Q: The target is a STAS/SEC14 domain-containing protein from a Deltaproteobacteria bacterium, with this sequence: MSDSDDPELLIVRPGVSYAAVGNVTLMFYRDAPTVHDLKQRLPLLARVKREHPEGGALISVFEGGIFRGLPDRDARAETARQYKAHSHWLAAGALVLRGDTLEVSLVRTLLRSMILVSRGPVPMRFFSEVGGAASWSLGLLEPSAGDRLRRIAEIRNVVEAMRRETGFPEADSGRFRSSG

The starting design is a 75-residue minibinder: MTRKEILEAFAKAIQDELDELQERAKKSGSSSPPDGVKKLSKAVKKFKKVVDDDDDNEETVKKMIKKIEKAYDSV

The predicted pose of the binder on its target:
Amino acid sequence: MSDSDDPELLIVRPGVSYAAVGNVTLMFYRDAPTVHDLKQRLPLLARVKREHPEGGALISVFEGGIFRGLPDRDARAETARQYKAHSHWLAAGALVLRGDTLEVSLVRTLLRSMILVSRGPVPMRFFSEVGGAASWSLGLLEPSAGDRLRRIAEIRNVVEAMRRETGFPEADSGRFRSSG
Amino acid sequence: MTRKEILEAFAKAIQDELDELQERAKKSGSSSPPDGVKKLSKAVKKFKKVVDDDDDNEETVKKMIKKIEKAYDSV
């Protein structure tokens, strides 16, 4: 983060990582984030906001199976609190889910209800691809910017790096202890 | 976990969110739920019945999920 030329990956735990690309903060999830996971992004958000006071966006990529996790009630509340706390700075929150399986439909539906219940001022929108999420988010951040295609490609590349470097959650670290 | 257990967990999570939405409507001074919240409540209730009655084959569940998603468009 102190070197804006080299986006760094913050590996929070197997299945959860964060990164920043300019004023866009990226979250990569193979597992539902816990309250602890969500609090771990706060120093990154503070740094991005300090370096980019003009505004920022969040792009969350959900790549894990539904049975790894729907965020629990406390995680949903923490997410809403963070969006509210940053609402004067955040221009966009994009959520990326790919596919049409039953599992994806369940996750999308729950996340949509979370967005509706939160009713914050930050625009939130679902996408099937990272490129679309980046394009929409950057459009809200920089309506007249001339380098949007380059920034979209940069975001896409960092998400690919996150996909490669983010491990898979172990059975014990997932929802195994809930004895489902 | 069984498929039924997963669907029940989903139904509980969605019910939690619906309860929160209804609570916020009350605090804003509204004496009756908006039509969208009412439609969503009906869709969630139907989903729970499908799961409770073991009518939860994949096609039926996907149809119910789409109904819940459409109800959110009205809220």

How does it sit on the target?

A: Binder helices 1 and 3 lie along a largely hydrophobic target helix running through L102, L106, T109, L110, S113, L116 and V117. Helix 1 also reaches the target's loop residues F67 and L70. Binder D16 and E17 form salt bridges with target R76, and binder D73 with target R112. All structures and changes in binding described here are computed, not measured. Each candidate is compared with the reference, the best design up to that point.

Q: What does L21I/R24Q do in binder helix 1?

A: It is predicted to bind worse. Isoleucine keeps leucine's contacts with target L116 and V117, but glutamine only grazes V117, losing arginine's hydrogen bond to its backbone. Either that loss or isoleucine's different branching could be responsible.

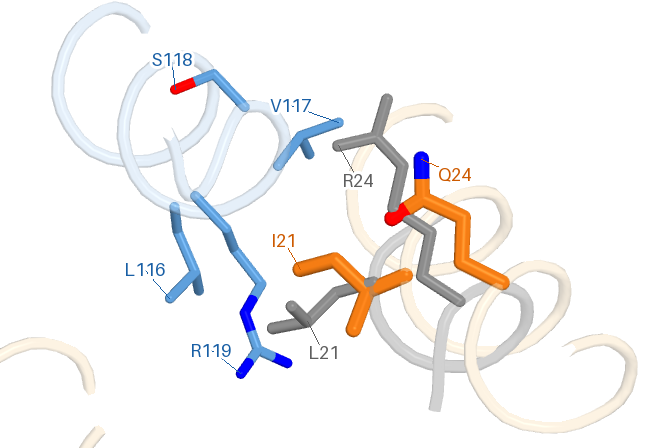
L21I/R24Q beside target L116, V117 and R119, with old side chains gray, new ones orange and target residues blue. Dashes in these pictures mark polar contacts in a single prediction; only those that persist from model to model count as bonds in the text.

Q: And E17K/V75L, in helix 1 and at the binder's tail?

A: This candidate is far less likely to bind, by the model, and cannot be placed reliably. In the reference, binder E17 pairs with target R76 and V75 touches target L116. Putting a positive lysine opposite arginine is the likelier problem, though the substitutions are not separated.

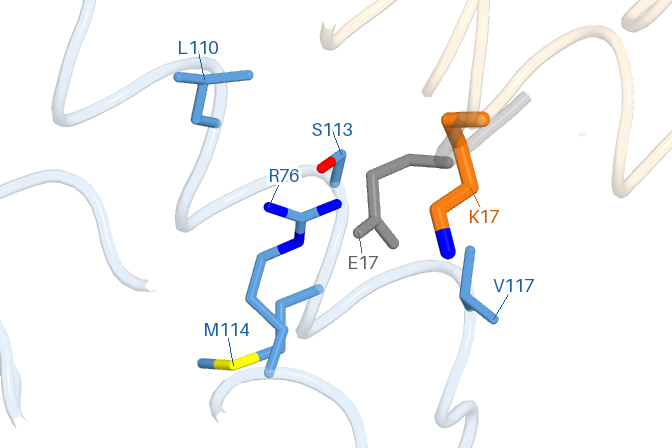
E17K near target R76, S113 and V117.

Q: What about I68N in helix 3?

A: It is predicted to bind much worse, with no dependable placement. Binder I68 rests against target T109. Asparagine is polar and less suited to helices, so it may disturb both that contact and the binder's own packing.

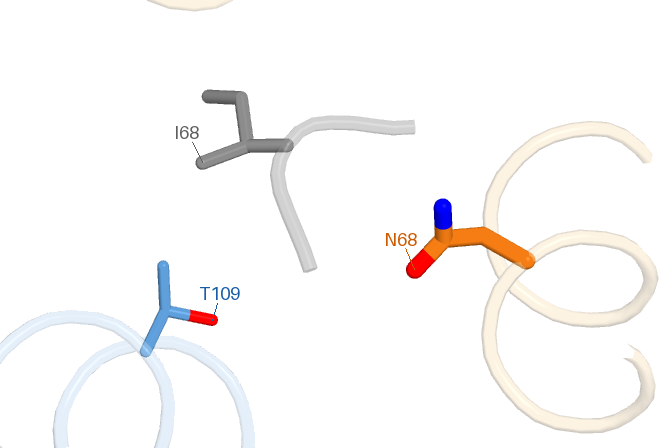
I68N laid onto the earlier design's pose, beside target T109.

Q: How does L7R fare in helix 1?

A: The model makes it less likely to bind and leaves its position uncertain. Binder L7 lies against target L106, a nonpolar neighbor that offers arginine's charge no partner, which may explain the loss.

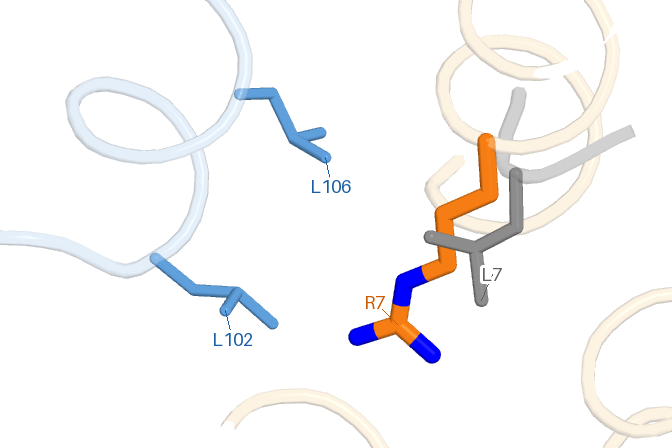
L7R near target L102 and L106.

Q: What happens with L7F/Y72F, spanning helices 1 and 3?

A: Predicted binding is about the same. Binder F7 keeps target L106 and also reaches L102. Binder F72 stays against target S113 and L116 but lacks the hydroxyl that bonded to S113. Both substitutions may be neutral, or a gain may offset a loss.

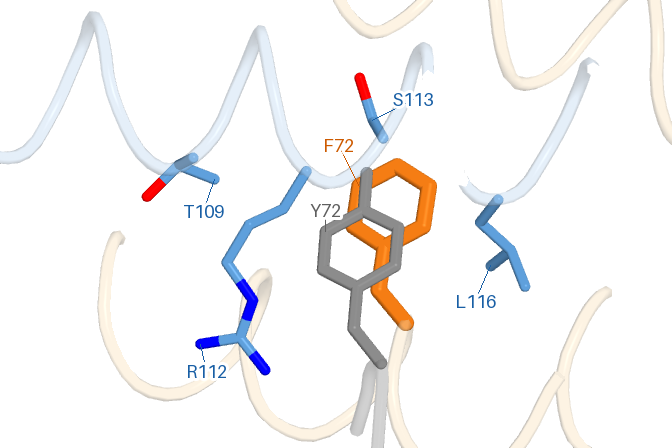
Y72F near target T109, R112, S113 and L116.

Q: And E69I/V75I, toward the binder's C-terminus?

A: The pair is predicted to bind worse. Binder E69 hydrogen-bonds to target T109, whereas isoleucine only brushes T109 and R112. Binder I14 also loses T109, while I75 keeps valine's contact with target L116. The loosening around T109 points toward E69I, without isolating it.

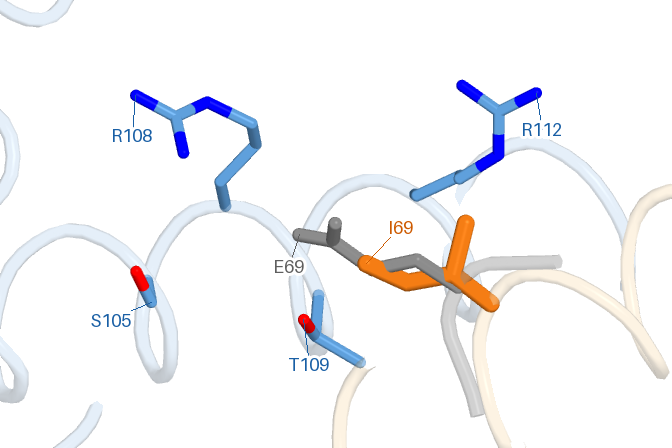
E69I near target R108, T109 and R112.

Q: What comes of F10R/L21Y in helix 1?

A: By the model, it is far less likely to bind, and no trustworthy arrangement emerges. Binder F10 normally nestles among target L70, L106 and T109, while L21 meets target L116 and V117. Arginine might bury a charge and tyrosine might crowd its site, so either could be at fault.

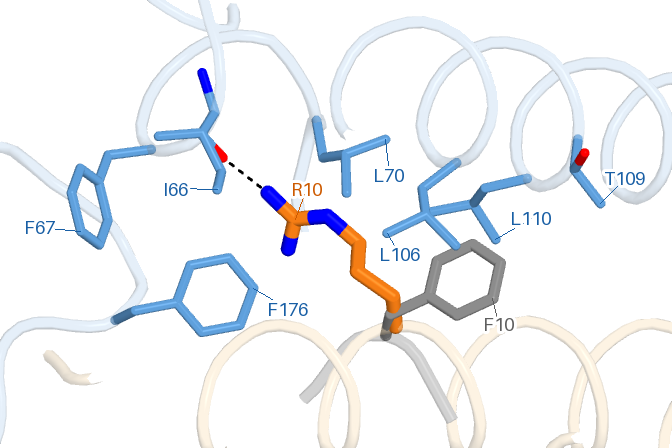
F10R among target L70, L106, T109 and L110.

Q: What about A13Y/L21A, in the same helix?

A: This candidate is predicted to bind much worse, and its placement is unreliable. Binder A13 sits against target L110, where a tyrosine may not fit. Alanine at 21 removes most of the side chain that meets target L116 and V117. Crowding, a gap or both could explain it.

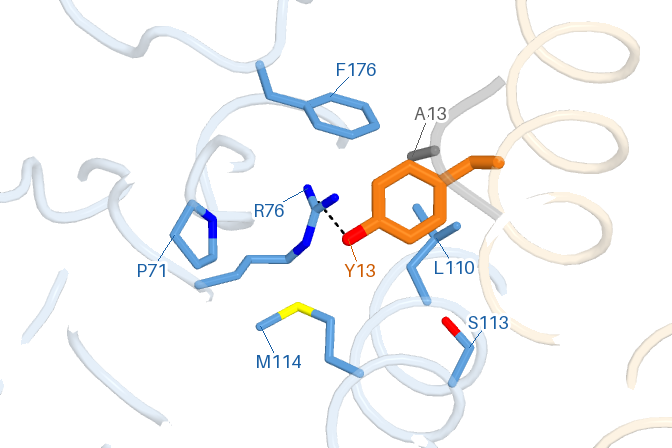
A13Y near target R76, L110 and M114.

Q: How does R24Q/S32D do, in helix 1 and the following loop?

A: It is predicted to bind better and becomes the reference. With L21 in place, binder Q24 keeps the hydrogen bond to target V117's backbone, and binder D16 gains a salt bridge with target R73. Neither serine nor aspartate at 32 touches the target consistently. A more negative binder may suit this arginine-rich surface, but neither substitution can claim the credit. The result does cast suspicion on L21I in the first candidate.

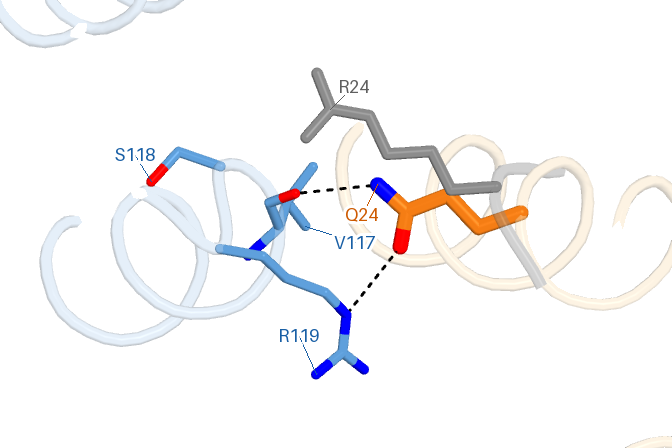
R24Q beside target V117, S118 and R119.

Q: What does L21D do?

A: The prediction is for much worse binding. Aspartate forms a salt bridge with target R119 but gives up L116 and V117. Binder I6 gains target I66, while Q24 loses its backbone hydrogen bond and E69 its packing against target T109. The new charge pair apparently cannot replace leucine's hydrophobic fit.

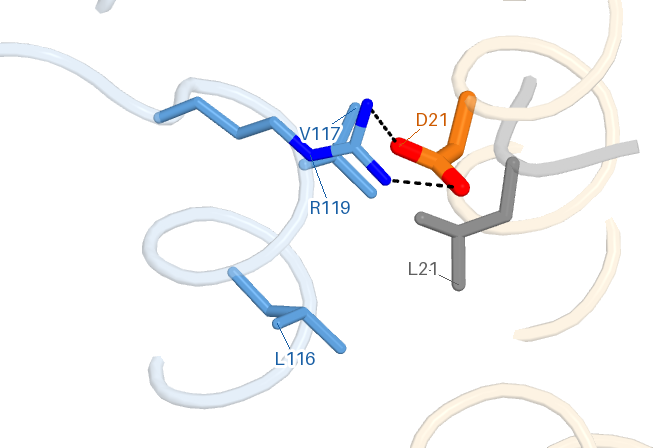
L21D near target L116, V117 and R119.

Q: And L21H?

A: It is far less likely to bind, by the model. Histidine keeps target L116 but loses V117. Binder Q24 loses its hydrogen bond too, and E69 parts from target T109. A polar ring seems a poor substitute for leucine, with effects reaching helix 3.

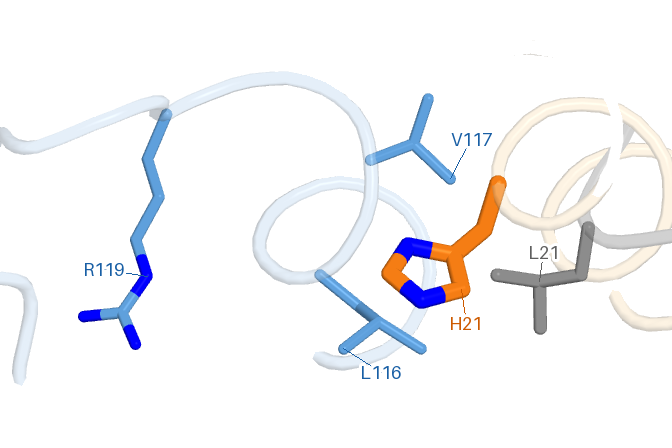
L21H near target L116, V117 and R119.

Q: What about Y72W in helix 3?

A: Predicted binding hardly changes. Tryptophan keeps target S113 and L116, including the hydrogen bond to S113, and trades T109 for V117. Meanwhile binder E17 loses target V117 and binder V75 loses target L116. The larger ring seems to redistribute contact without improving it.

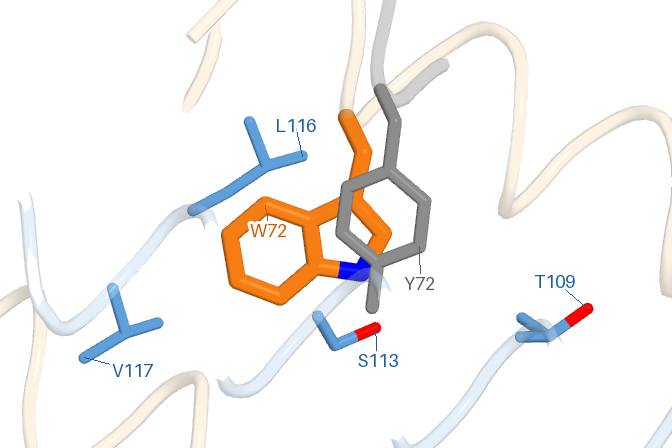
Y72W near target T109, S113, L116 and V117.

Q: And V61L, earlier in that helix?

A: It is about as likely to bind as the reference, by the model. Both side chains lie against target L102, and binder E69 swaps its hydrogen bond to target T109 for a salt bridge with R112. The extra bulk brings no evident benefit.

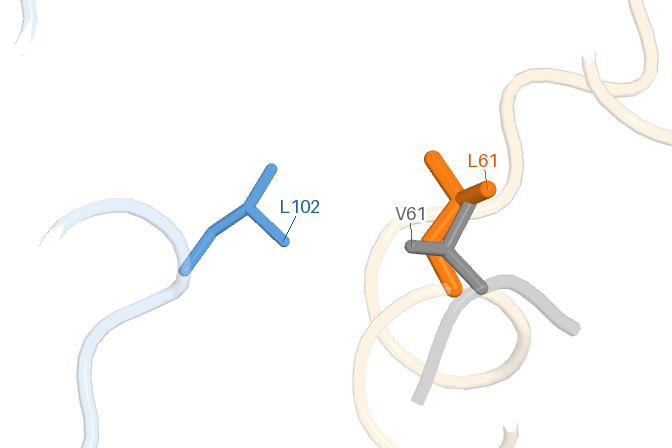
V61L beside target L102.

Q: What happens with R3K, at the start of helix 1?

A: This candidate is predicted to bind better and takes over as the reference. Arginine has no consistent target contact, lysine merely skims target L102, and binder D16 loses its salt bridge with target R73. The contacts do not explain the gain.

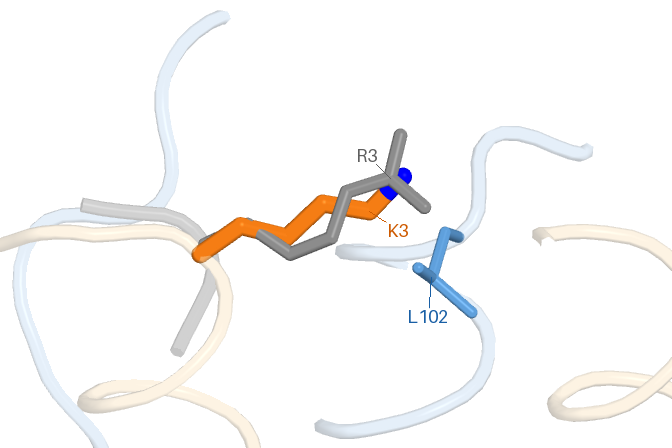
R3K near target L102.

Q: How does I6Y/E20L fare in helix 1?

A: The model rates it more likely to bind, so both substitutions carry forward. Binder I6 only grazes target F67 and L106, whereas tyrosine settles against F67, G69, L70 and L106. Leucine at 20 keeps target V117, giving it a nonpolar neighbor in place of a charged one. Binder E17 loses packing against target R76 but retains the salt bridge. Better hydrophobic coverage at either site could account for the gain.

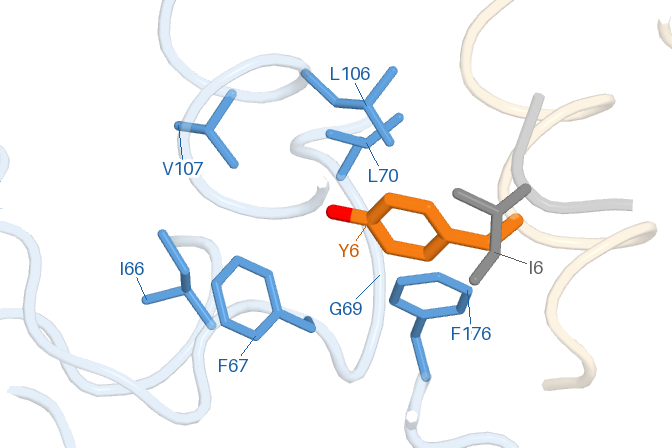
I6Y near target F67, G69, L70 and L106.

Q: And L7F/E17V?

A: It is predicted to bind worse. Binder F7 again adds target L102 to L106. Valine at 17 keeps target S113 and V117 but cannot pair with R76, and binder I14 and I68 both lose target T109. Since L7F appeared earlier in a neutral pair, the missing salt bridge is the stronger suspect.

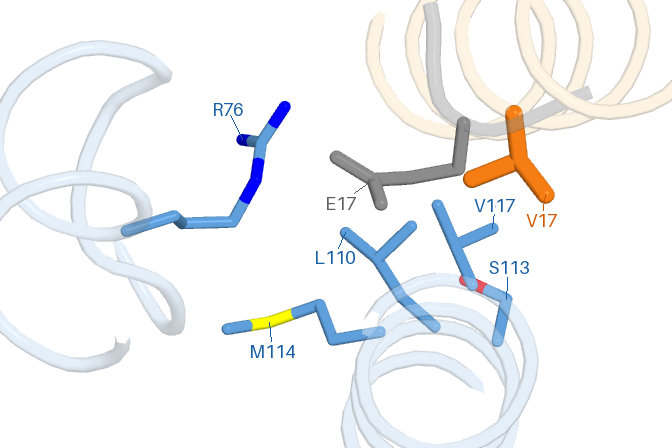
E17V near target R76, S113 and V117.

Q: What does Y72M do?

A: Methionine here is predicted to bind better, making this the reference. It keeps tyrosine's contacts with target T109, R112, S113 and L116, without the hydrogen bond tyrosine now makes to T109's backbone. Binder D16 regains target R73, while I65 loses target T109 and E69 its salt bridge with target R112. A flexible chain may fit more comfortably than the rings of tyrosine, phenylalanine or tryptophan, though the contacts alone do not establish that.

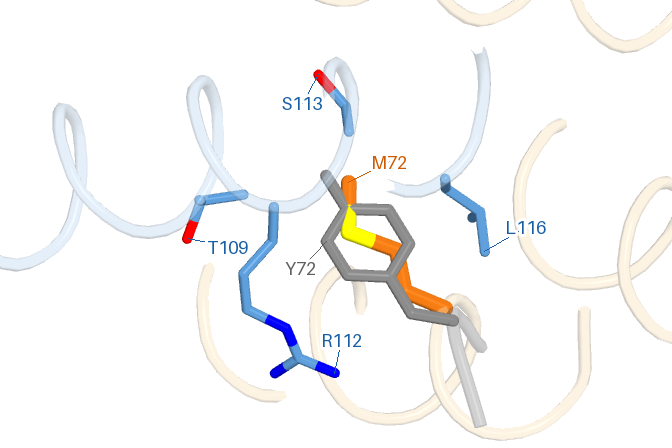
Y72M against target T109, R112, S113 and L116.

Q: What about Y6L?

A: Predicted binding stays about level, so tyrosine remains. Leucine keeps target L70, E103 and L106 but gives up F67 and G69, and binder I14 loses target T109. Tyrosine's extra reach toward the loop therefore appears dispensable.

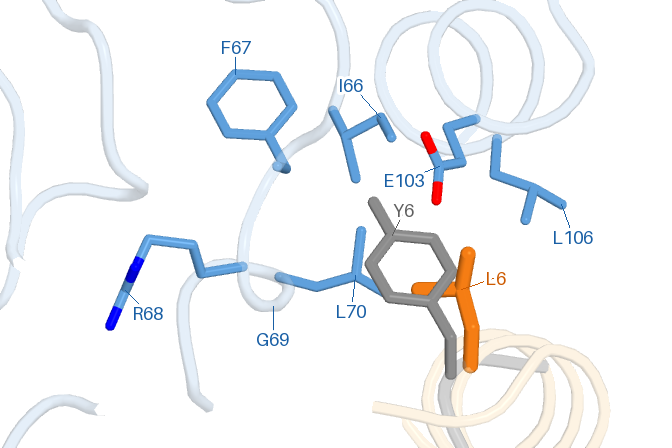
Y6L near target F67, G69, L70, E103 and L106.

Q: Which design is best overall?

A: The one carrying R3K/I6Y/E20L/R24Q/S32D/Y72M, which has a confidently modelled interface and is predicted to bind far better than the start.

Its sequence is: MTKKEYLEAFAKAIQDELDLLQEQAKKSGSSDPPDGVKKLSKAVKKFKKVVDDDDDNEETVKKMIKKIEKAMDSV

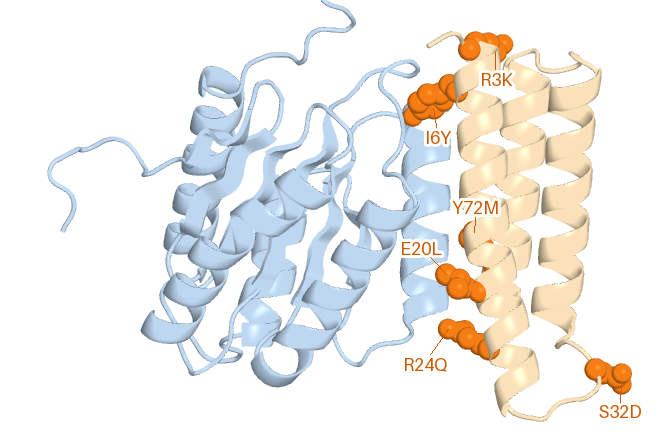
The final complex, with the target pale blue, the binder pale orange and side chains that differ from the start shown as orange spheres.

Q: What does this target want from a binder?

A: The predictions favor a hydrophobic face along the target helix. On the binder, that means L7 against target L106, F10 among L70, L106, T109 and L110, and a small A13 with I14 against L110. Binder I68 is worth keeping, as is leucine at 21 against target L116 and V117: every candidate replacing either is predicted to bind worse. Methionine is preferred at binder position 72, while tyrosine or leucine serves at 6 and valine or leucine at 61. Binder L20 is favored together with Y6, Q24 together with D32, and K3 for unclear reasons.

Around that face, the predictions favor acidic residues opposite the target's arginines: binder D16 with target R73 and R76, binder E17 with target R76, binder E69 with target R108 and T109, and binder D73 with target R112.

They argue against arginine at binder position 7, asparagine at 68, and aspartate or histidine at 21, even when a new salt bridge forms. On the less direct evidence of paired substitutions, they also discourage a charge at 10, a bulky residue at 13, and removing the glutamate at 17 or 69.